Client: The target is thioredoxin from Paenibacillus, with this sequence: MKELAELTEKELLGRLAEPGNREAVLFFTPLCGTCKVAERMLQVVEASGKAIPLHKLNINYARELRQRWQIASVPCLVVVEAGEVQAREYAMHGVDFLFDLLKEA

The starting design is a 74-residue minibinder: GEEEVEELAEELIRLFARAMQKNDPAIQKFLESLERLAKHLLRYLRSSGASPEERRRARRLLRVIIEQLKELAA

The predicted pose of the binder on its target:
């Protein structure tokens, strides 16, 4: 099973500096069981072929964005569009919720 | 065609049952959401209205669900 593509903070900051469509980032840590469940849900959503771009980011190496986006805990799924946060979700709820949230327009 | 869809449905039934038995309540909540999705996808594949592309996408998604279940049922 293919893991979600991982970004560094620098890579994500680069993407945010350019005008862009909606995308989502899962903030995680490596030994976080609930983060693993969140990633499993997102892998299903990504496999649909109809989701906005999905990435993950290790929060331990995301000092600027952690503070900027006020990430309180992991897992945290952030939806961003044109450099602005559109959603911050700590409770993933289930794949049906995530499909609705992450579907391309 | 129809035989392939029913083989997928039978495999899913067995895997969901096994994964549910082997995992704690937090994982079971995730599995319940996968089960809702799987039922929707099977209904879609059994219908006459889905395009060939939609059918391929639904089958792909069901196989991803099966991969998840195999890991959680192990």
């Amino acid at each position: 099973m293919k893991e979600l593509a991982e970004l560094t903070e620098k890579e994500l900051l680069g993407r945010l500096a350019e005008p862009g469509n909606r995308e989502a980032v899962l903030f995680f840590t490596p030994l976080c069981g609930t983060c693993k469940v969140a990633e499993r849900m997102l892998q299903v959503v990504e496999a649909s072929g109809k989701a906005i771009p999905l990435h993950k980011l290790n929060i331990n190496y995301a000092r600027e964005l952690r503070q900027r986006w006020q990430i309180a805990s992991v897992p945290c799924l952030v939806v961003v569009e044109a450099g602005e946060v559109q959603a911050r979700e700590y409770a993933m709820h289930g794949v049906d919720f995530l499909f609705d949230l992450l579907k391309e327009a | 065609g129809e035989e392939e869809v029913e083989e997928l449905a039978e495999e899913l039934i067995r895997l969901f049952a096994r994964a549910m038995q082997k995992n704690d309540p937090a994982i079971q909540k995730f599995l319940e959401s996968l089960e809702r999705l799987a039922k929707h996808l099977l209904r879609y594949l059994r219908s006459s209205g889905a395009s060939p592309e939609e059918r391929r996408r639904a089958r792909r998604l069901l196989r991803v669900i099966i991969e998840q279940l195999k890991e959680l049922a192990a």

How does it sit on the target?

Consultant: Every structure and outcome here is a computational prediction, with no assay behind it. The binder uses its second and third helices. Its Phe30, Leu34, Leu37, Leu61 and Val64 cover a largely nonpolar patch that includes the target's Val37, Met41, Val44, Ala47, Val95 and Phe99. Among the polar contacts, binder Arg36 pairs with target Asp96, while binder Gln68 and Glu71 engage target Arg40.

Client: With that design as the incumbent, what does Arg57Gln do?

Consultant: It is predicted to weaken binding. Arg57, in helix 3, lies against target Ser48 and Lys50 and hydrogen-bonds to the Ser48 backbone. Glutamine only grazes Lys50. It removes a close approach of positive charges, but the lost contacts apparently matter more.

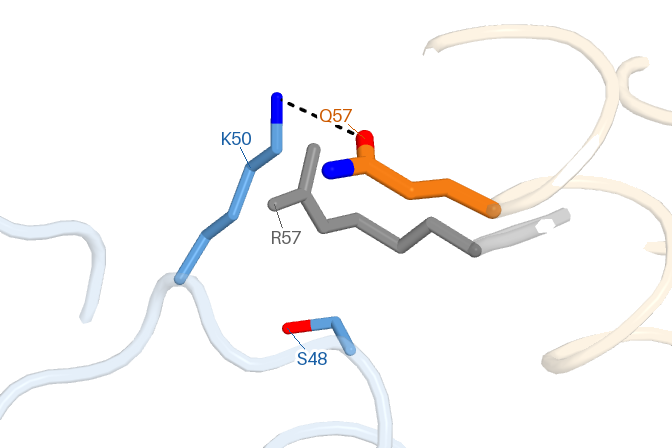
Arg57Gln beside target Ser48 and Lys50, with the old side chain gray, the new one orange and target residues blue. Throughout, dashed lines are the polar contacts of just the one model drawn; only those that persist from model to model count as bonds in the text.

Client: What about Glu67Gln/Glu71Arg, both in helix 3?

Consultant: This mutant is predicted to be very damaging. Position 67 only brushes target Met1 either way. Glu71 forms a salt bridge with target Arg40, whereas arginine presses a like charge against it. Binder Gln68 also loses its bond to that residue's backbone, and binder Leu72 its packing there. Charge reversal is the likely cause, though the mutations are not separated.

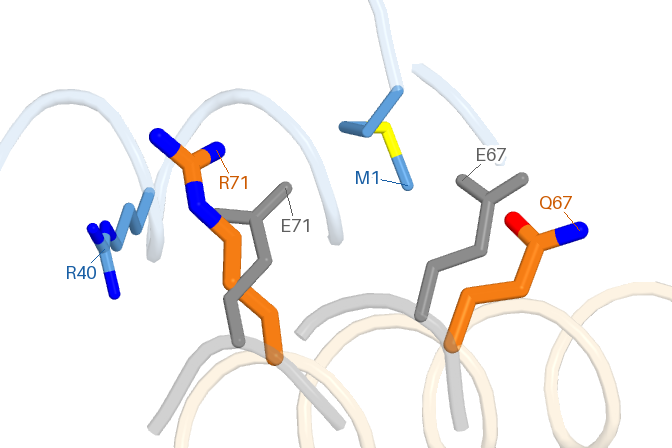
Glu67Gln/Glu71Arg with target Met1 and Arg40.

Client: And Phe30Tyr, in helix 2?

Consultant: It is inferior by the score. Both rings rest on target Val37, Arg40 and Met41, but binder Gln68 loses a hydrogen bond to Arg40. The added hydroxyl may be awkward to accommodate in this mostly nonpolar spot.

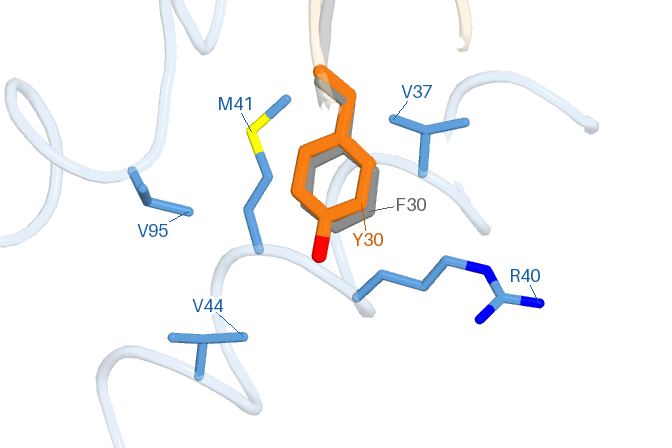
Phe30Tyr among target Val37, Arg40, Met41, Val44 and Val95.

Client: How does Phe30Trp/Glu67Asp fare?

Consultant: It is expected to reduce affinity sharply. Tryptophan keeps target Arg40 and Met41 but loses Val37, while position 67 still only skims target Met1. Binder Leu34 leaves target Val95, and binder Gln68 drops a hydrogen bond to Arg40. The larger ring may fit poorly, although the aspartate could contribute.

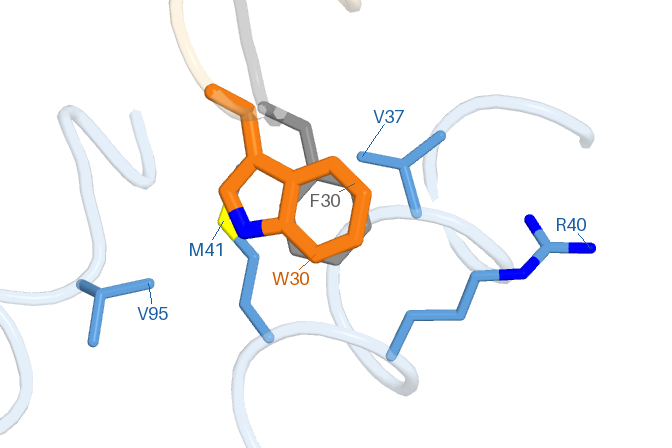
Phe30Trp with target Val37, Arg40, Met41 and Val95.

Client: What happens with Arg36Asn?

Consultant: The mutant is less likely to bind, by the model. The salt bridge from helix 2 to target Asp96 disappears, and the short, neutral asparagine finds no lasting partner. Binder Leu34 and Leu37 also come off target Val95. New packing, of binder Lys29 on target His93 and binder Phe30 on Val95, seems not to compensate.

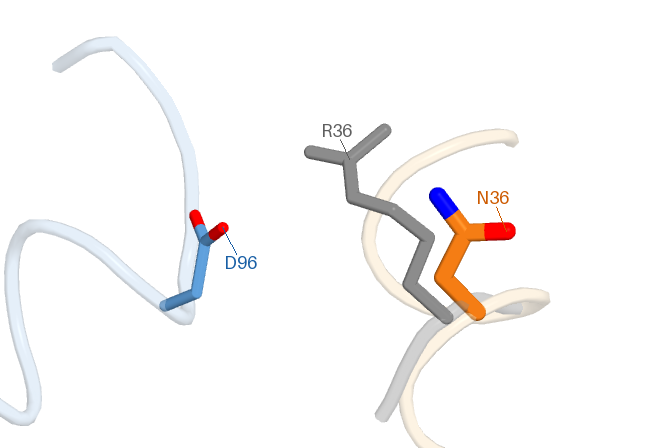
Arg36Asn beside target Asp96.

Client: And Gln68Glu, in helix 3?

Consultant: It is predicted to weaken binding greatly. Gln68 nestles against target Met1, Arg40 and Val44, hydrogen-bonding to Gln43 and to both the backbone and side chain of Arg40. Glutamate trades all this for a salt bridge with Arg40. Unlike an amide, a carboxylate cannot donate hydrogen bonds, which probably explains the loss.

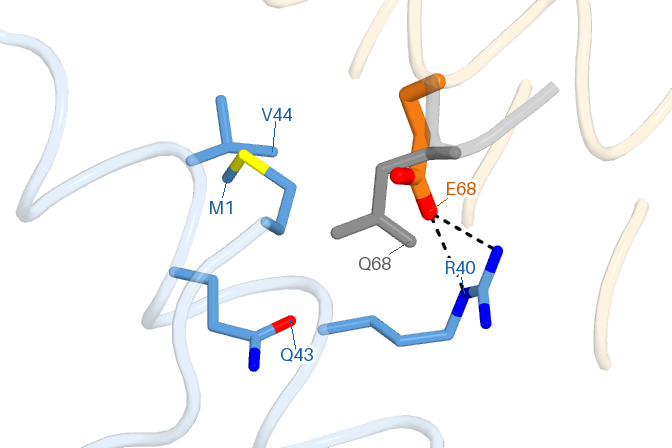
Gln68Glu with target Met1, Arg40, Gln43 and Val44.

Client: How does Arg60Glu/Gln68Asn compare?

Consultant: It is inferior to the incumbent by the score. Arg60 hydrogen-bonds to the backbone of target Ala47, while glutamate makes no stable contact. Asn68 keeps target Met1 and a hydrogen bond to Arg40, but loses Gln43, Val44 and the backbone bond. The shorter amide plausibly lacks reach, though either mutation could be responsible.

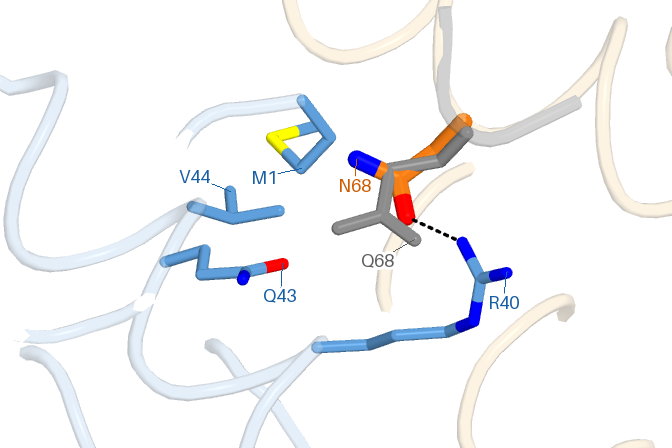
Gln68Asn with target Met1, Arg40, Gln43 and Val44.

Client: What does Phe30Leu do?

Consultant: It is expected to reduce affinity. Leucine touches target Val37, Arg40 and Met41 as phenylalanine does, yet binder Leu34 loses target Val44 and Val95, and binder Leu37 loses Val95 too. The flat aromatic ring may help seat the rest of helix 2.

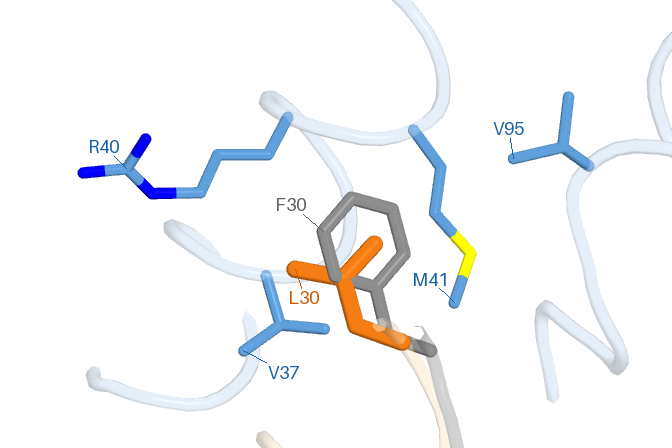
Phe30Leu among target Val37, Arg40, Met41 and Val95.

Client: And Leu72Phe, near the end of helix 3?

Consultant: That is predicted to be severely damaging. Either side chain leans on target Arg40, but with phenylalanine, binder Leu34 and Leu37 part from target Val95. Extra bulk may shift the binder, though the local contacts do not explain so large an effect.

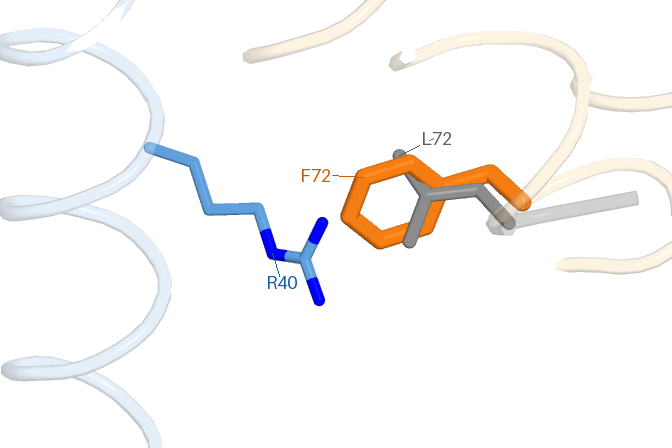
Leu72Phe beside target Arg40.

Client: What about Arg36Trp?

Consultant: Binding is predicted to weaken. Tryptophan lies against target Asp96 but cannot form arginine's salt bridge. Packing also goes between binder Ser33 and target Gly94, and between binder Leu34 and target Val95. Together with the asparagine mutant, this suggests that charge matters more here than bulk.

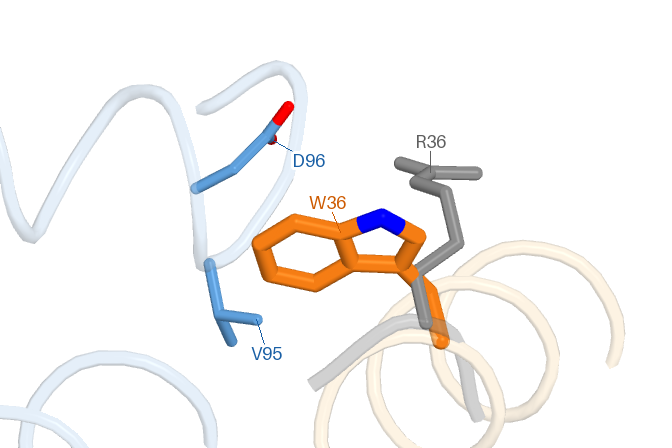
Arg36Trp with target Val95 and Asp96.

Client: How does Ser33Leu, in helix 2, turn out?

Consultant: It is far less likely to bind, by the model. Ser33 sits against target Gly94 and hydrogen-bonds to the Val95 backbone. The mutant cannot be placed reliably on the target, so its contacts are unknown. Leucine lacks the hydroxyl and is presumably too large for such a close approach.

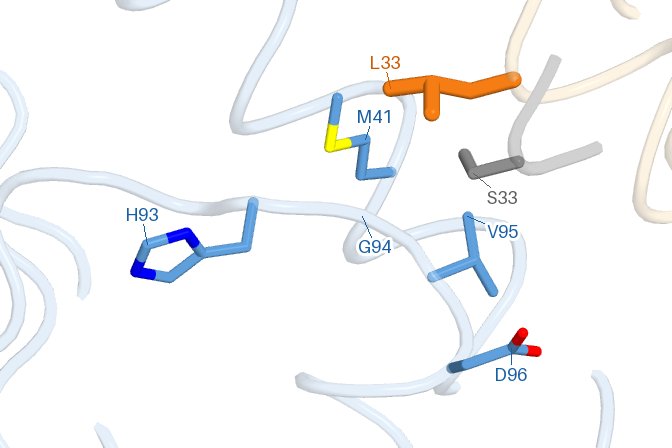
Ser33Leu with target Met41, His93, Gly94, Val95 and Asp96.

Client: And Leu61Tyr, in helix 3?

Consultant: It is far inferior by the score. Leu61 fits against target Val44, Ala47 and Ser48. Tyrosine gains a hydrogen bond to the Val44 backbone but gives up Ala47, and binder Leu37 loses target Val95 and Phe99. The longer side chain may prop the neighboring helix away from the surface.

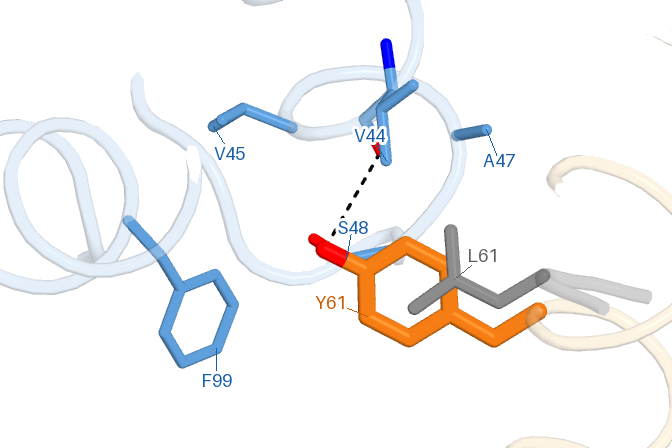
Leu61Tyr among target Val44, Val45, Ala47, Ser48 and Phe99.

Client: What comes of Arg60Leu/Leu61Ile?

Consultant: The pair is expected to reduce affinity substantially. Leu60 merely grazes target Ala47, without arginine's backbone bond. Ile61 retains target Ala47 and Ser48 but loses Val44, and binder Ser33 no longer packs against target Gly94. Isoleucine branches nearer the backbone and may fit less well, but its share of the loss is unclear.

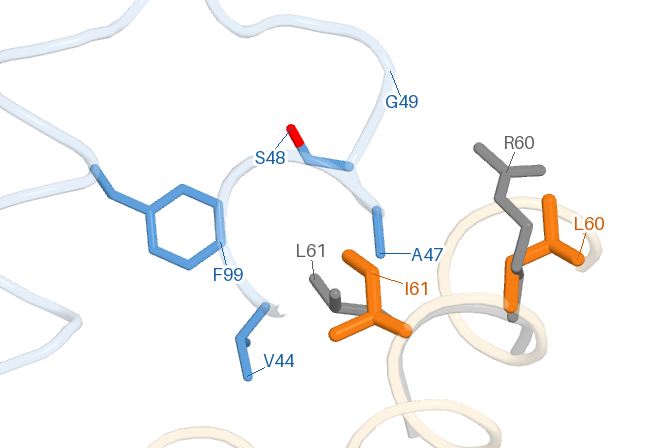
Arg60Leu/Leu61Ile with target Val44, Ala47, Ser48, Gly49 and Phe99.

Client: What about Lys29Gly, in helix 2?

Consultant: It is predicted to strengthen binding, and this mutant becomes the incumbent. Lys29 only brushes target His93, and glycine makes no persistent contact, but binder Phe30 now reaches target Val95. Removing a long side chain may let the helix settle. However, that same contact appears in several inferior mutants, so it cannot explain the gain alone.

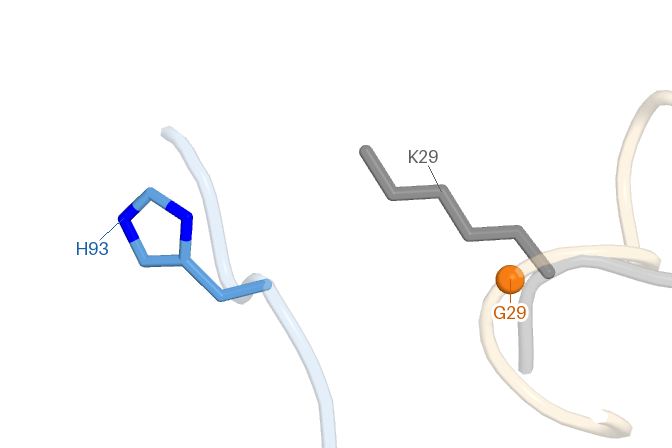
Lys29Gly beside target His93.

Client: With Gly29 carried forward, how does Phe30Tyr/Glu54Asp do?

Consultant: It is predicted to be highly damaging. Tyrosine keeps the ring's contacts with target Val37, Arg40, Met41 and Val95, adding a hydrogen bond to the Arg40 backbone. Asp54 skims target Lys50, where glutamate has no steady partner, and binder Arg57 loses its packing and hydrogen bond with target Ser48. That loss may contribute, but neither mutation is isolated on this incumbent.

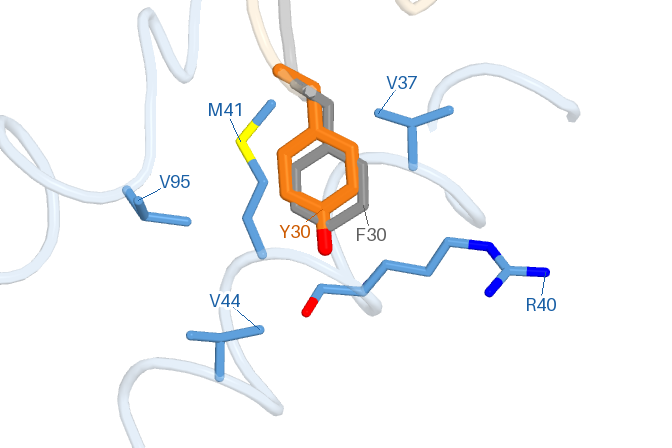
Phe30Tyr with target Val37, Arg40, Met41, Val44 and Val95.

Client: And Ala26Gln/Phe30Tyr?

Consultant: This mutant is less likely to bind than the incumbent, by the model. Ala26, in helix 2, lightly touches target Val37, and glutamine adds only glancing contacts with target Gly33 and Thr34. Tyrosine again bonds to the backbone of target Arg40. Every mutant carrying Tyr30 is inferior, suggesting that the bond does not repay the cost of taking a hydroxyl out of water.

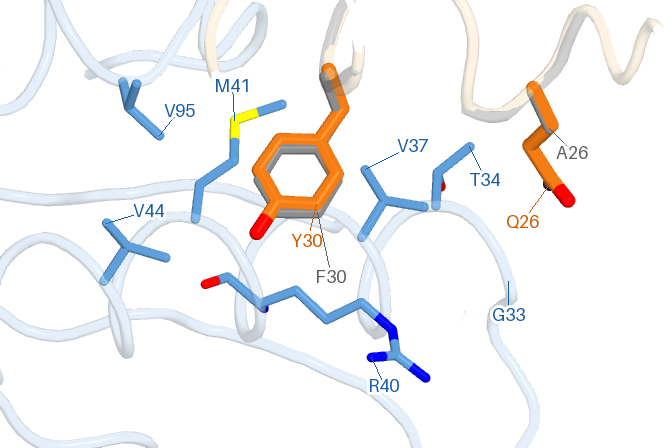
Ala26Gln/Phe30Tyr with target Gly33, Thr34, Val37, Arg40, Met41, Val44 and Val95.

Client: What does His40Arg/Leu69Met do?

Consultant: It is expected to enhance affinity, and both mutations join the incumbent. The binder's His40, in helix 2, has no stable target contact, whereas arginine there forms a salt bridge with target Asp100, despite the like charge of target Lys103 nearby. Neither leucine nor methionine at 69 steadily touches the target. Binder Ser33 and Arg36 gain packing on target Val95 and Asp96 respectively, while binder Arg57 loses target Ser48 and binder Val64 loses target Val44. The salt bridge is a plausible cause, but Met69 could help indirectly.

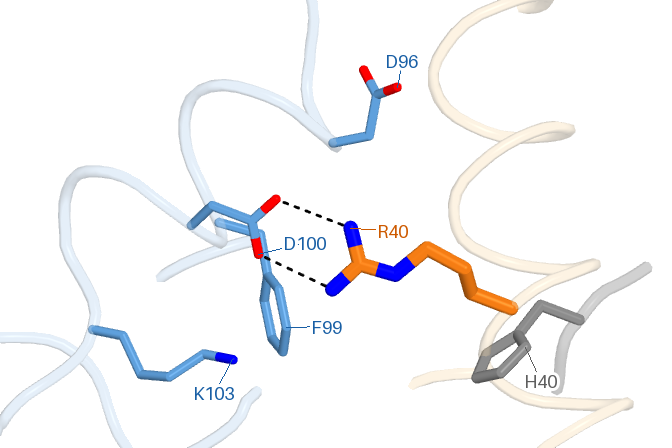
Binder His40Arg with target Asp96, Phe99, Asp100 and Lys103.

Client: Which design is best overall?

Consultant: The one carrying Lys29Gly/His40Arg/Leu69Met. It is far superior to the start by the score, and its interface is predicted with confidence. Its sequence is: GEEEVEELAEELIRLFARAMQKNDPAIQGFLESLERLAKRLLRYLRSSGASPEERRRARRLLRVIIEQMKELAA

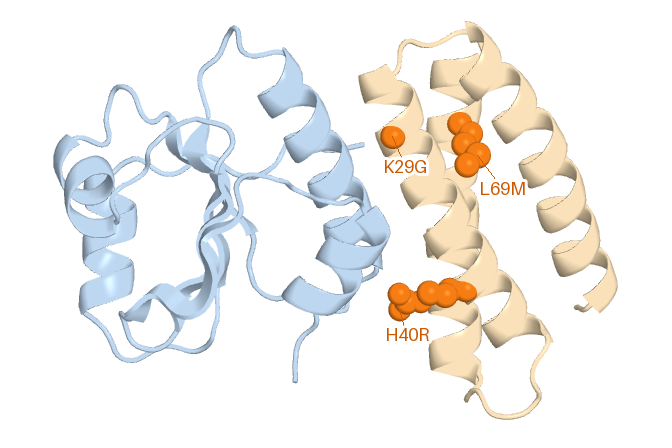
The whole final complex, with the target pale blue, the binder pale orange and side chains that differ from the start as orange spheres.

Client: So what does this target want from a binder?

Consultant: The predictions favor a closely fitted nonpolar center. In the final design, binder Phe30 covers target Arg40, Met41 and Val95, binder Leu34 meets target Val44 and Val95, and binder Leu37 and Leu61 reach target Phe99. Binder position 33 appears to need a small hydrogen-bonding residue, such as serine, against the target backbone.

Around that center, they favor complementary polar groups: arginines at binder positions 36 and 40 facing target Asp96 and Asp100, and binder Gln68 and Glu71 facing target Arg40. Glycine is preferred to lysine at binder position 29, and arginine to glutamine at 57. The evidence for binder positions 40 and 71 comes only from paired mutations.

The predictions argue against replacing binder Phe30, adding bulk at 33, 61 or 72, removing the positive charge at 36, making 68 acidic, or setting a positive charge against target Arg40. They favor keeping the existing fit over gaining a polar bond that disturbs it.